# Minibinder variants against glutathione S-transferase

The target is glutathione S-transferase from the Terrabacteria group.

Target sequence: MTDHIVHLTERSLWEEARARGTYEISTRGRTLQEEGFIHCSTRAQLPGTAARFFAGLDDLVVLVIDPDRLGVPLKWEAPKPGAEEFPHIYGPLAVDAVVEVEEWGVTPR

Starting binder: QEPIFKFRLYVYDKNKIELDEIEFEGTFSEARKTALALKKKYGKDATVYAVYQLGNGWLLFNLKLLR

Predicted starting complex, target first:
């Protein structure tokens, strides 16, 4: 049994990936190709990620990912020794690995 | 030509003791060159870690992507 990891993204980026079959965005404004991996988090880490990197954006979704479906390496990495580790997906995220899509908050226009 | 980011680079020995810490602004290419210079300065038993600033946070900088 493997716990799911999550990825916060814009709804439009997820919908484009669903049509294509793979999701290749690393984080806000950064592609998989630019970063070399997709930035992910645990559910517990998600509020901090939203505050640091997604402030001011509306219409965000949470991709709930089953690590057993990935087909590419998953690595838990910290920016330096002693710091908090975050999960990173080293390759394209197959849309079939996303087992649920959740709304991230509701913000009035 | 390339975007400019703020970087923090850290050097640790094999026992996880911090040996050096620097901050600078530059391109991804310049940050990789700086990381290589730190690696050469501290030798094969040292590990260089890097982060760069995006928005209100810091992201792990992939030192292996461009060499």
């Amino acid at each position: 049994m493997t716990d799911h990891i999550v990825h916060l993204t814009e709804r439009s980026l997820w919908e484009e990936a669903r049509a294509r079959g793979t999701y290749e965005i690393s984080t806000r404004g950064r592609t998989l190709q630019e970063e070399g991996f997709i930035h992910c988090s645990t559910r517990a880490q998600l509020p901090g990620t939203a505050a640091r990197f997604f402030a001011g954006l509306d219409d965000l979704v949470v991709l709930v990912i089953d690590p057993d479906r990935l087909g590419v390496p998953l690595k838990w990495e910290a920016p330096k020794p002693g710091a908090e580790e975050f999960p990173h997906i080293y390759g394209p995220l197959a849309v079939d690995a996303v087992v649920e899509v959740e709304e991230w908050g509701v913000t009035p226009r | 030509q390339e975007p400019i980011f703020k970087f923090r680079l850290y050097v640790y020995d094999k026992n996880k003791i911090e040996l050096d810490e620097i901050e600078f602004e530059g391109t991804f290419s310049e940050a990789r060159k700086t990381a290589l210079a730190l690696k050469k300065k501290y030798g094969k038993d040292a590990t260089v870690y890097a982060v760069y600033q995006l928005g209100n946070g810091w992201l792990l900088f992939n030192l292996k992507l461009l060499r």

All structures and outcomes here are computed, not measured: each complex is predicted, then scored where the two proteins meet.

## Trial 1

Q: What does the mutation L60M do to the starting binder?

A: Computed binding goes up, and this variant becomes the template, the best design so far. Like leucine, Met60 in strand 4 rests against the target's Phe37, Glu77, Pro79 and His88. It adds a backbone hydrogen bond to target His39, while binder Asn62 loses one to the backbone of target Glu35. Flexible methionine may let the strand settle more comfortably.

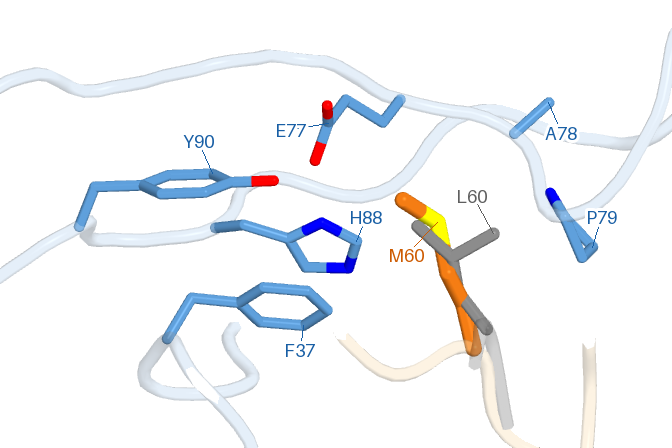
L60M, with the old side chain gray, the new one orange, and target residues including Phe37, Pro79 and His88 blue. These views use one predicted model apiece and draw its polar contacts as dashes; a bond that most other predictions lack is treated as absent in the text.

## Trial 2

Q: How does V51L, in strand 3, compare with the template?

A: It is predicted to bind about as well, so the template stays. Both side chains touch target Pro79. Binder Leu66 gains a contact with target Gly36, without evident benefit.

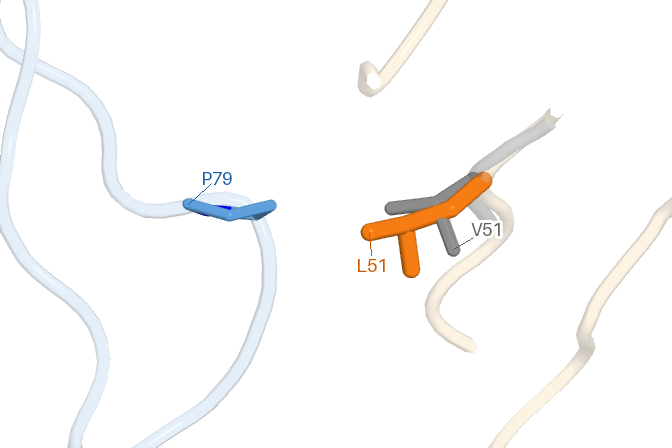
V51L beside target Pro79.

## Trial 3

Q: What happens with N56Q and M60L together?

A: The pair is far inferior by the score and is dropped. Loop residue Gln56 keeps asparagine's packing and backbone hydrogen bond with target Arg52. Leu60 loses the bond to target His39 and the contact with Pro79. Those losses may contribute, but the two mutations' effects cannot be separated.

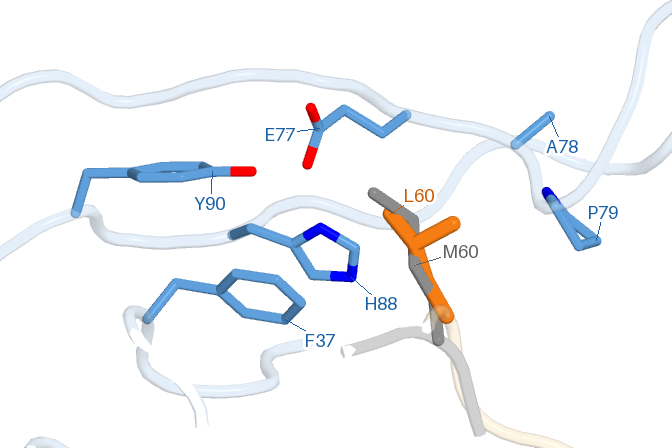
M60L among target Phe37, Glu77, Pro79 and His88.

## Trial 4

Q: How does the binder fare with L59F and F61Y?

A: It is far less likely to bind, by the model, and neither mutation is kept. In the template, Leu59 in strand 4 lies against target His39 and Phe53, and loop residue Phe61 against target Glu35. The variant cannot be placed reliably, so its contacts are unknown. Both side chains grow, making crowding a possible cause.

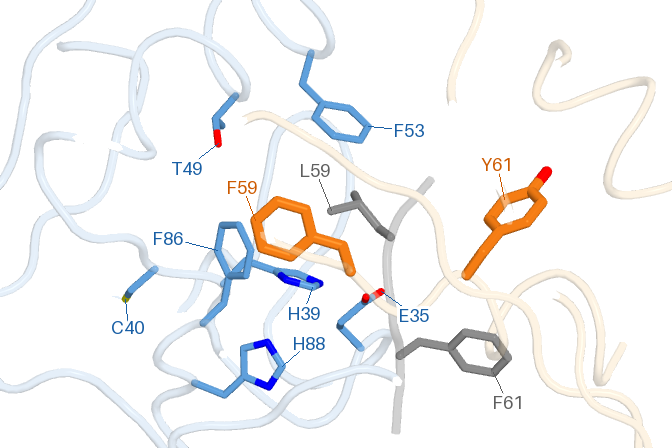
L59F and F61Y near target Glu35, His39 and Phe53.

## Trial 5

Q: What follows from combining L54F, L59E and N62S?

A: Computed binding falls sharply, and the template stands. Beforehand, binder Leu54 in strand 3 and Leu59 both meet target Phe53, while loop residue Asn62 touches target Gly36 and Phe37 and pairs backbones with Glu35. No dependable arrangement emerges for the variant. A charge beside Phe53 could be costly, though any of the three mutations may be responsible.

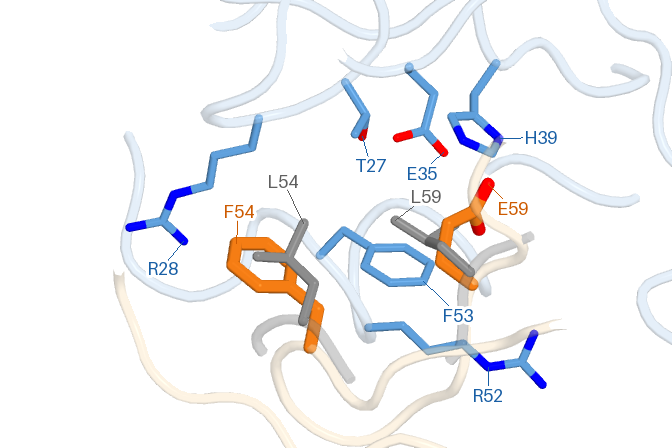
L59E and L54F with target residues including His39, Arg52 and Phe53.

## Trial 6

Q: What is the effect of A50G, G55A and F61M?

A: Together they are predicted to boost binding, and all three enter the template. In a loop, Gly55 only grazes target Arg52, whereas Ala55 sits against target Phe53. Position 50 in strand 3 gains a faint contact with target Pro79, and position 61 gives up its packing against target Glu35. Covering more of Phe53 plausibly helps, but this trial does not isolate that effect.

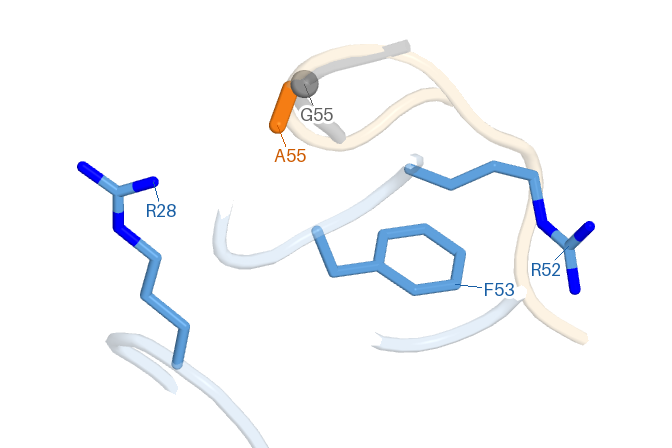
G55A near target Arg28, Arg52 and Phe53.

## Trial 7

Q: Does Y12F, in strand 1, change the prediction?

A: Computed binding holds steady, and the template keeps tyrosine. Phe12 retains the contact with target Pro81 and adds Lys80, suggesting that the ring is enough here without its hydroxyl.

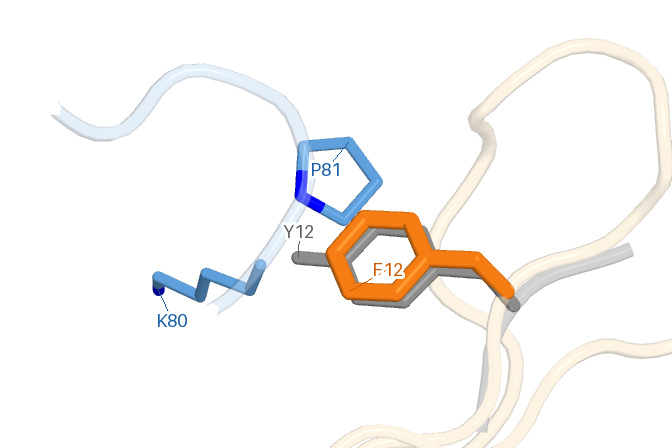
Y12F beside target Lys80 and Pro81.

## Trial 8

Q: What does W58F do in strand 4?

A: The variant is level with the template by the score and is not adopted. Either ring merely brushes target Phe53, which may be why its size matters little.

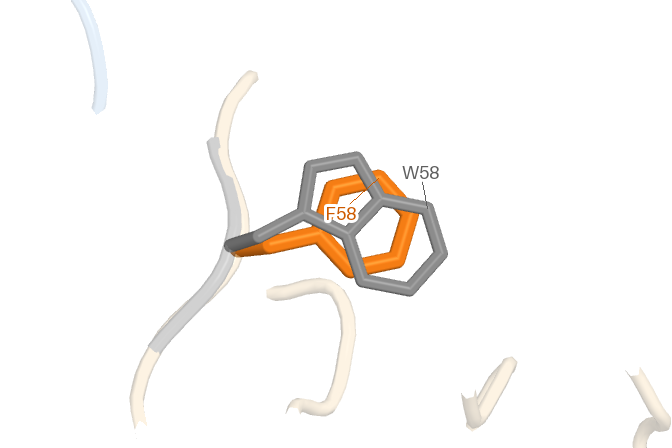
W58F, with no target residue near enough to draw.

## Trial 9

Q: How do L54Y, G57H and M60W fare together?

A: The variant is predicted to bind far worse and is set aside. The template's Leu54 contacts target Phe53, its Gly57 in strand 4 skims target Arg52 and Phe53, and its Met60 nestles among target Phe37, Glu77, Pro79 and His88. Three bulkier side chains may not fit, but the variant's placement is too uncertain to show a cause.

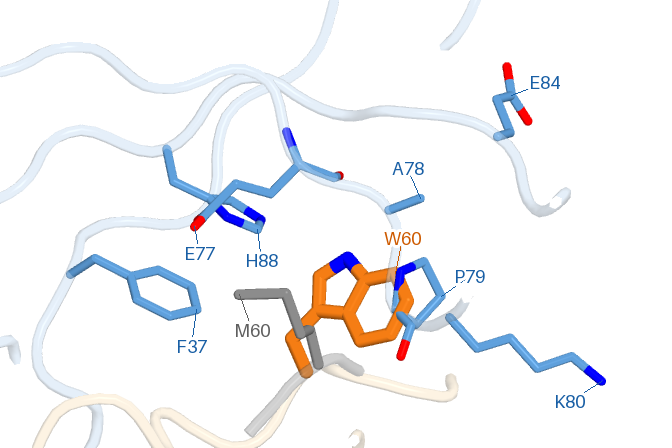
M60W laid onto the earlier design's pose, among target residues including Phe37, Pro79 and His88.

## Trial 10

Q: What comes of the loop mutations L63P and K64A?

A: The pair is superior by the score and joins the template. Leu63 has no stable target contact, while Pro63 lightly touches target Glu77 and Tyr90. Ala64 removes a positive charge near target Lys75. Elsewhere, binder Tyr52 gains a hydrogen bond to target Arg30, and binder Asn62 one to the backbone of target Glu35. Less repulsion, a stiffer loop, or both could explain the gain.

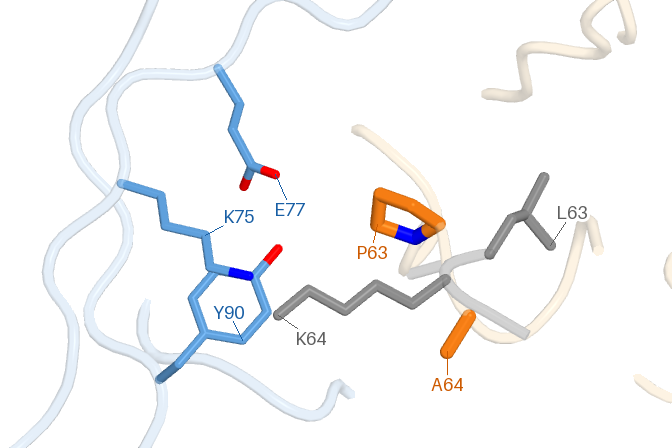
K64A and L63P near target Lys75, Glu77 and Tyr90.

## Trial 11

Q: What happens when K16E reverses a loop charge?

A: The binder is about as likely to bind, by the model, so Lys16 stays. Both side chains lean on target Pro81, an uncharged partner that seems indifferent to the reversal.

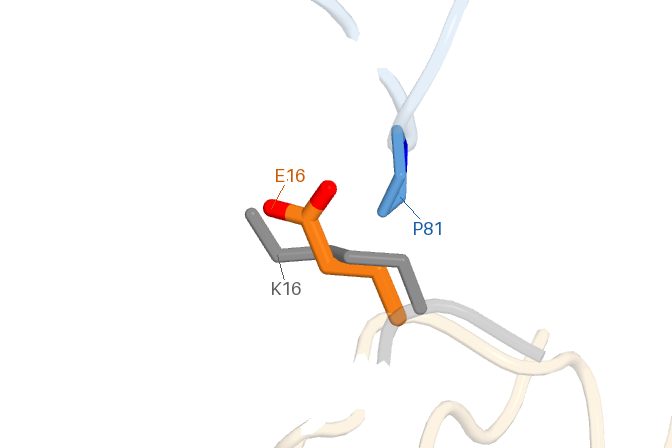
K16E beside target Pro81.

## Trial 12

Q: How does the template respond to M60P?

A: Computed binding goes down, and Met60 is retained. Proline touches target His39 and Pro79 but no longer reaches Phe37, Glu77 or His88. Binder Tyr52 also loses its hydrogen bond to target Arg30. Proline probably underfills the site and, lacking a backbone NH, may disturb the strand.

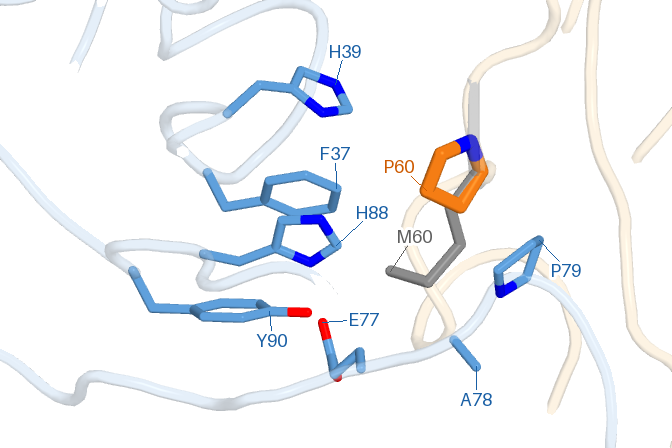
M60P among target Phe37, His39, Pro79 and His88.

## Trial 13

Q: Where do T34V, V51T and A55G leave the design?

A: Predicted binding is essentially unchanged, as is the template. Position 34 in helix 1 has no lasting target contact either way, and Thr51 meets target Pro79 as valine does. Gly55 trades packing against target Phe53 for a glancing contact with Arg52, which cautions against crediting Ala55 alone for trial 6.

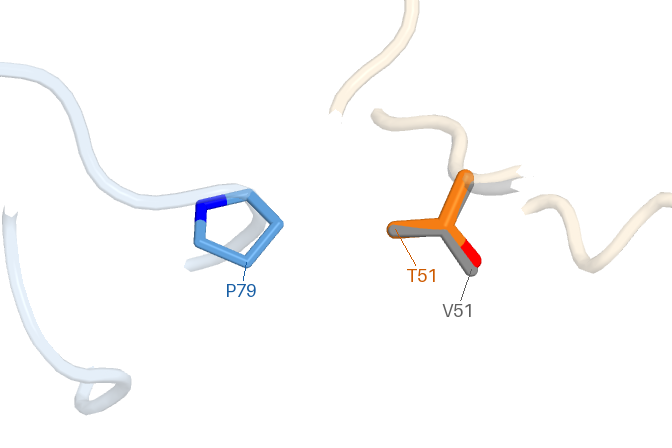
V51T beside target Pro79.

## Trial 14

Q: What results from pairing V51L with Y52D?

A: The combination is predicted to diminish binding and is not kept. Tyr52, in strand 3, hydrogen-bonds to target Arg30 and Glu35 and rests against the latter. Asp52 forms a salt bridge with Arg30 but puts negative charge near Glu35. New contacts from binder Phe5 to target Arg30 and binder Leu59 to target Thr27 do not compensate. Leu51 still touches target Pro79 and is neutral in trial 2, so aspartate is the likelier cause.

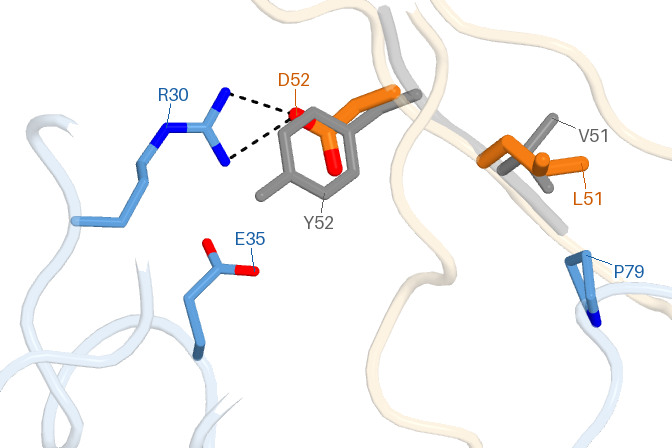
Y52D and V51L with target Arg30, Glu35 and Pro79.

## Trial 15

Q: What does shortening a side chain with K16A do?

A: Computed binding stays about the same, and the template is retained. Alanine scarcely reaches target Pro81, so lysine's fuller contact appears to contribute little.

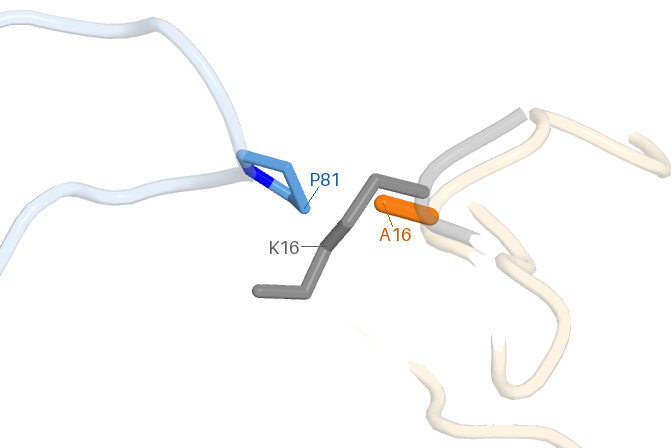
K16A beside target Pro81.

## Trial 16

Q: How does N56L compare with the template?

A: It is neither superior nor inferior by the score, so Asn56 remains. Leucine preserves the packing and the backbone-to-backbone hydrogen bond with target Arg52, a bond that needs no polar side chain. Binder Ala55 loses its contact with target Phe53 at no apparent cost.

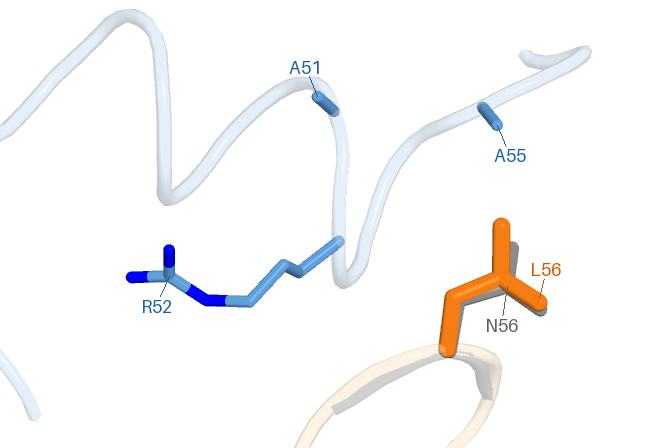
N56L near target Ala51, Arg52 and Ala55.

## Trial 17

Q: What is the outcome of M60D with N62H?

A: The variant is much less likely to bind, by the model, and is discarded. Asp60 keeps target Pro79 and hydrogen-bonds to His88, but loses Phe37 and Glu77. His62 lies against target Glu35, Gly36, Phe37 and Tyr90 without asparagine's hydrogen bond, and binder Tyr12 picks up target Lys80. Burying an acid near target Glu77 may be costly, although neither mutation is tested alone.

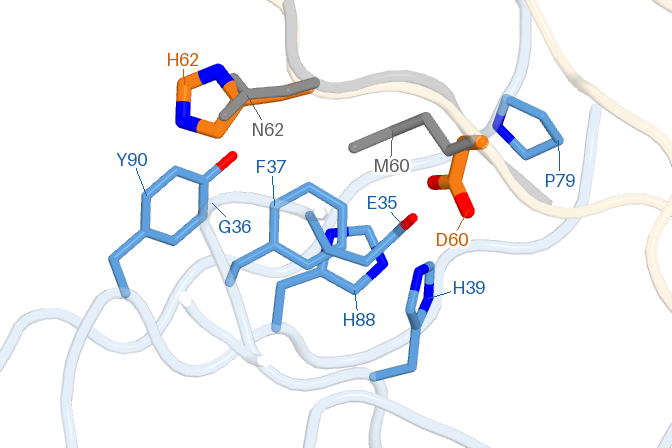
M60D and N62H with target residues including Glu35, Phe37, His88 and Tyr90.

## The overall best design

The template from trial 10 ranks highest and is predicted to bind far better than the start. It carries A50G, G55A, L60M, F61M, L63P and K64A.

Final sequence: QEPIFKFRLYVYDKNKIELDEIEFEGTFSEARKTALALKKKYGKDATVYGVYQLANGWLMMNPALLR

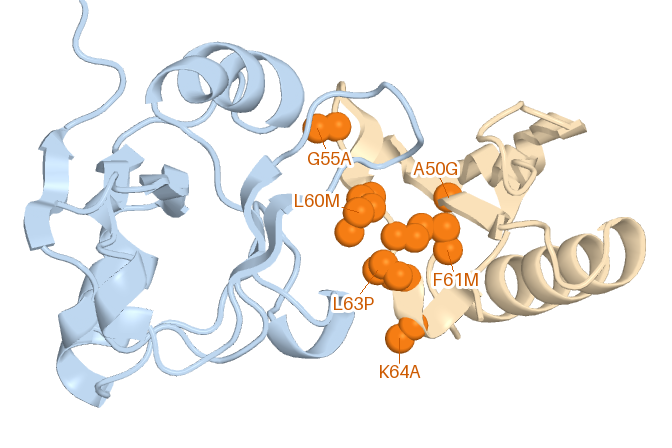
The final complex, with the target pale blue, the binder pale orange, and side chains that differ from the start as orange spheres.

## What this target wants from a binder

The predictions favor an interface built on strands 3 and 4 and their loops. At binder position 60 they prefer flexible, nonpolar methionine against target Phe37, Glu77, Pro79 and His88. Leucine and proline rank lower, as do combinations containing tryptophan or aspartate there.

They also favor keeping binder Tyr52, which bonds to both Arg30 and Glu35 of the target, leucines at 54 and 59 against target Phe53, and Asn62 by the backbone of target Glu35. Binder Pro63 with an uncharged Ala64 suits the region near target Lys75. These preferences all rest on combined mutations.

Binder Tyr10, Tyr12 and Tyr49 cover the target's loop from Pro79 to Pro81, and binder Phe28 meets target Arg30, though of these only Tyr12 is varied. Binder positions 12, 16, 51 and 58 tolerate the single mutations tried, and 56 accepts leucine.

The modelled results argue against bulky rings at binder positions 54, 59 and 60, charges in those nonpolar contacts, and like charges beside target Glu35 or Lys75.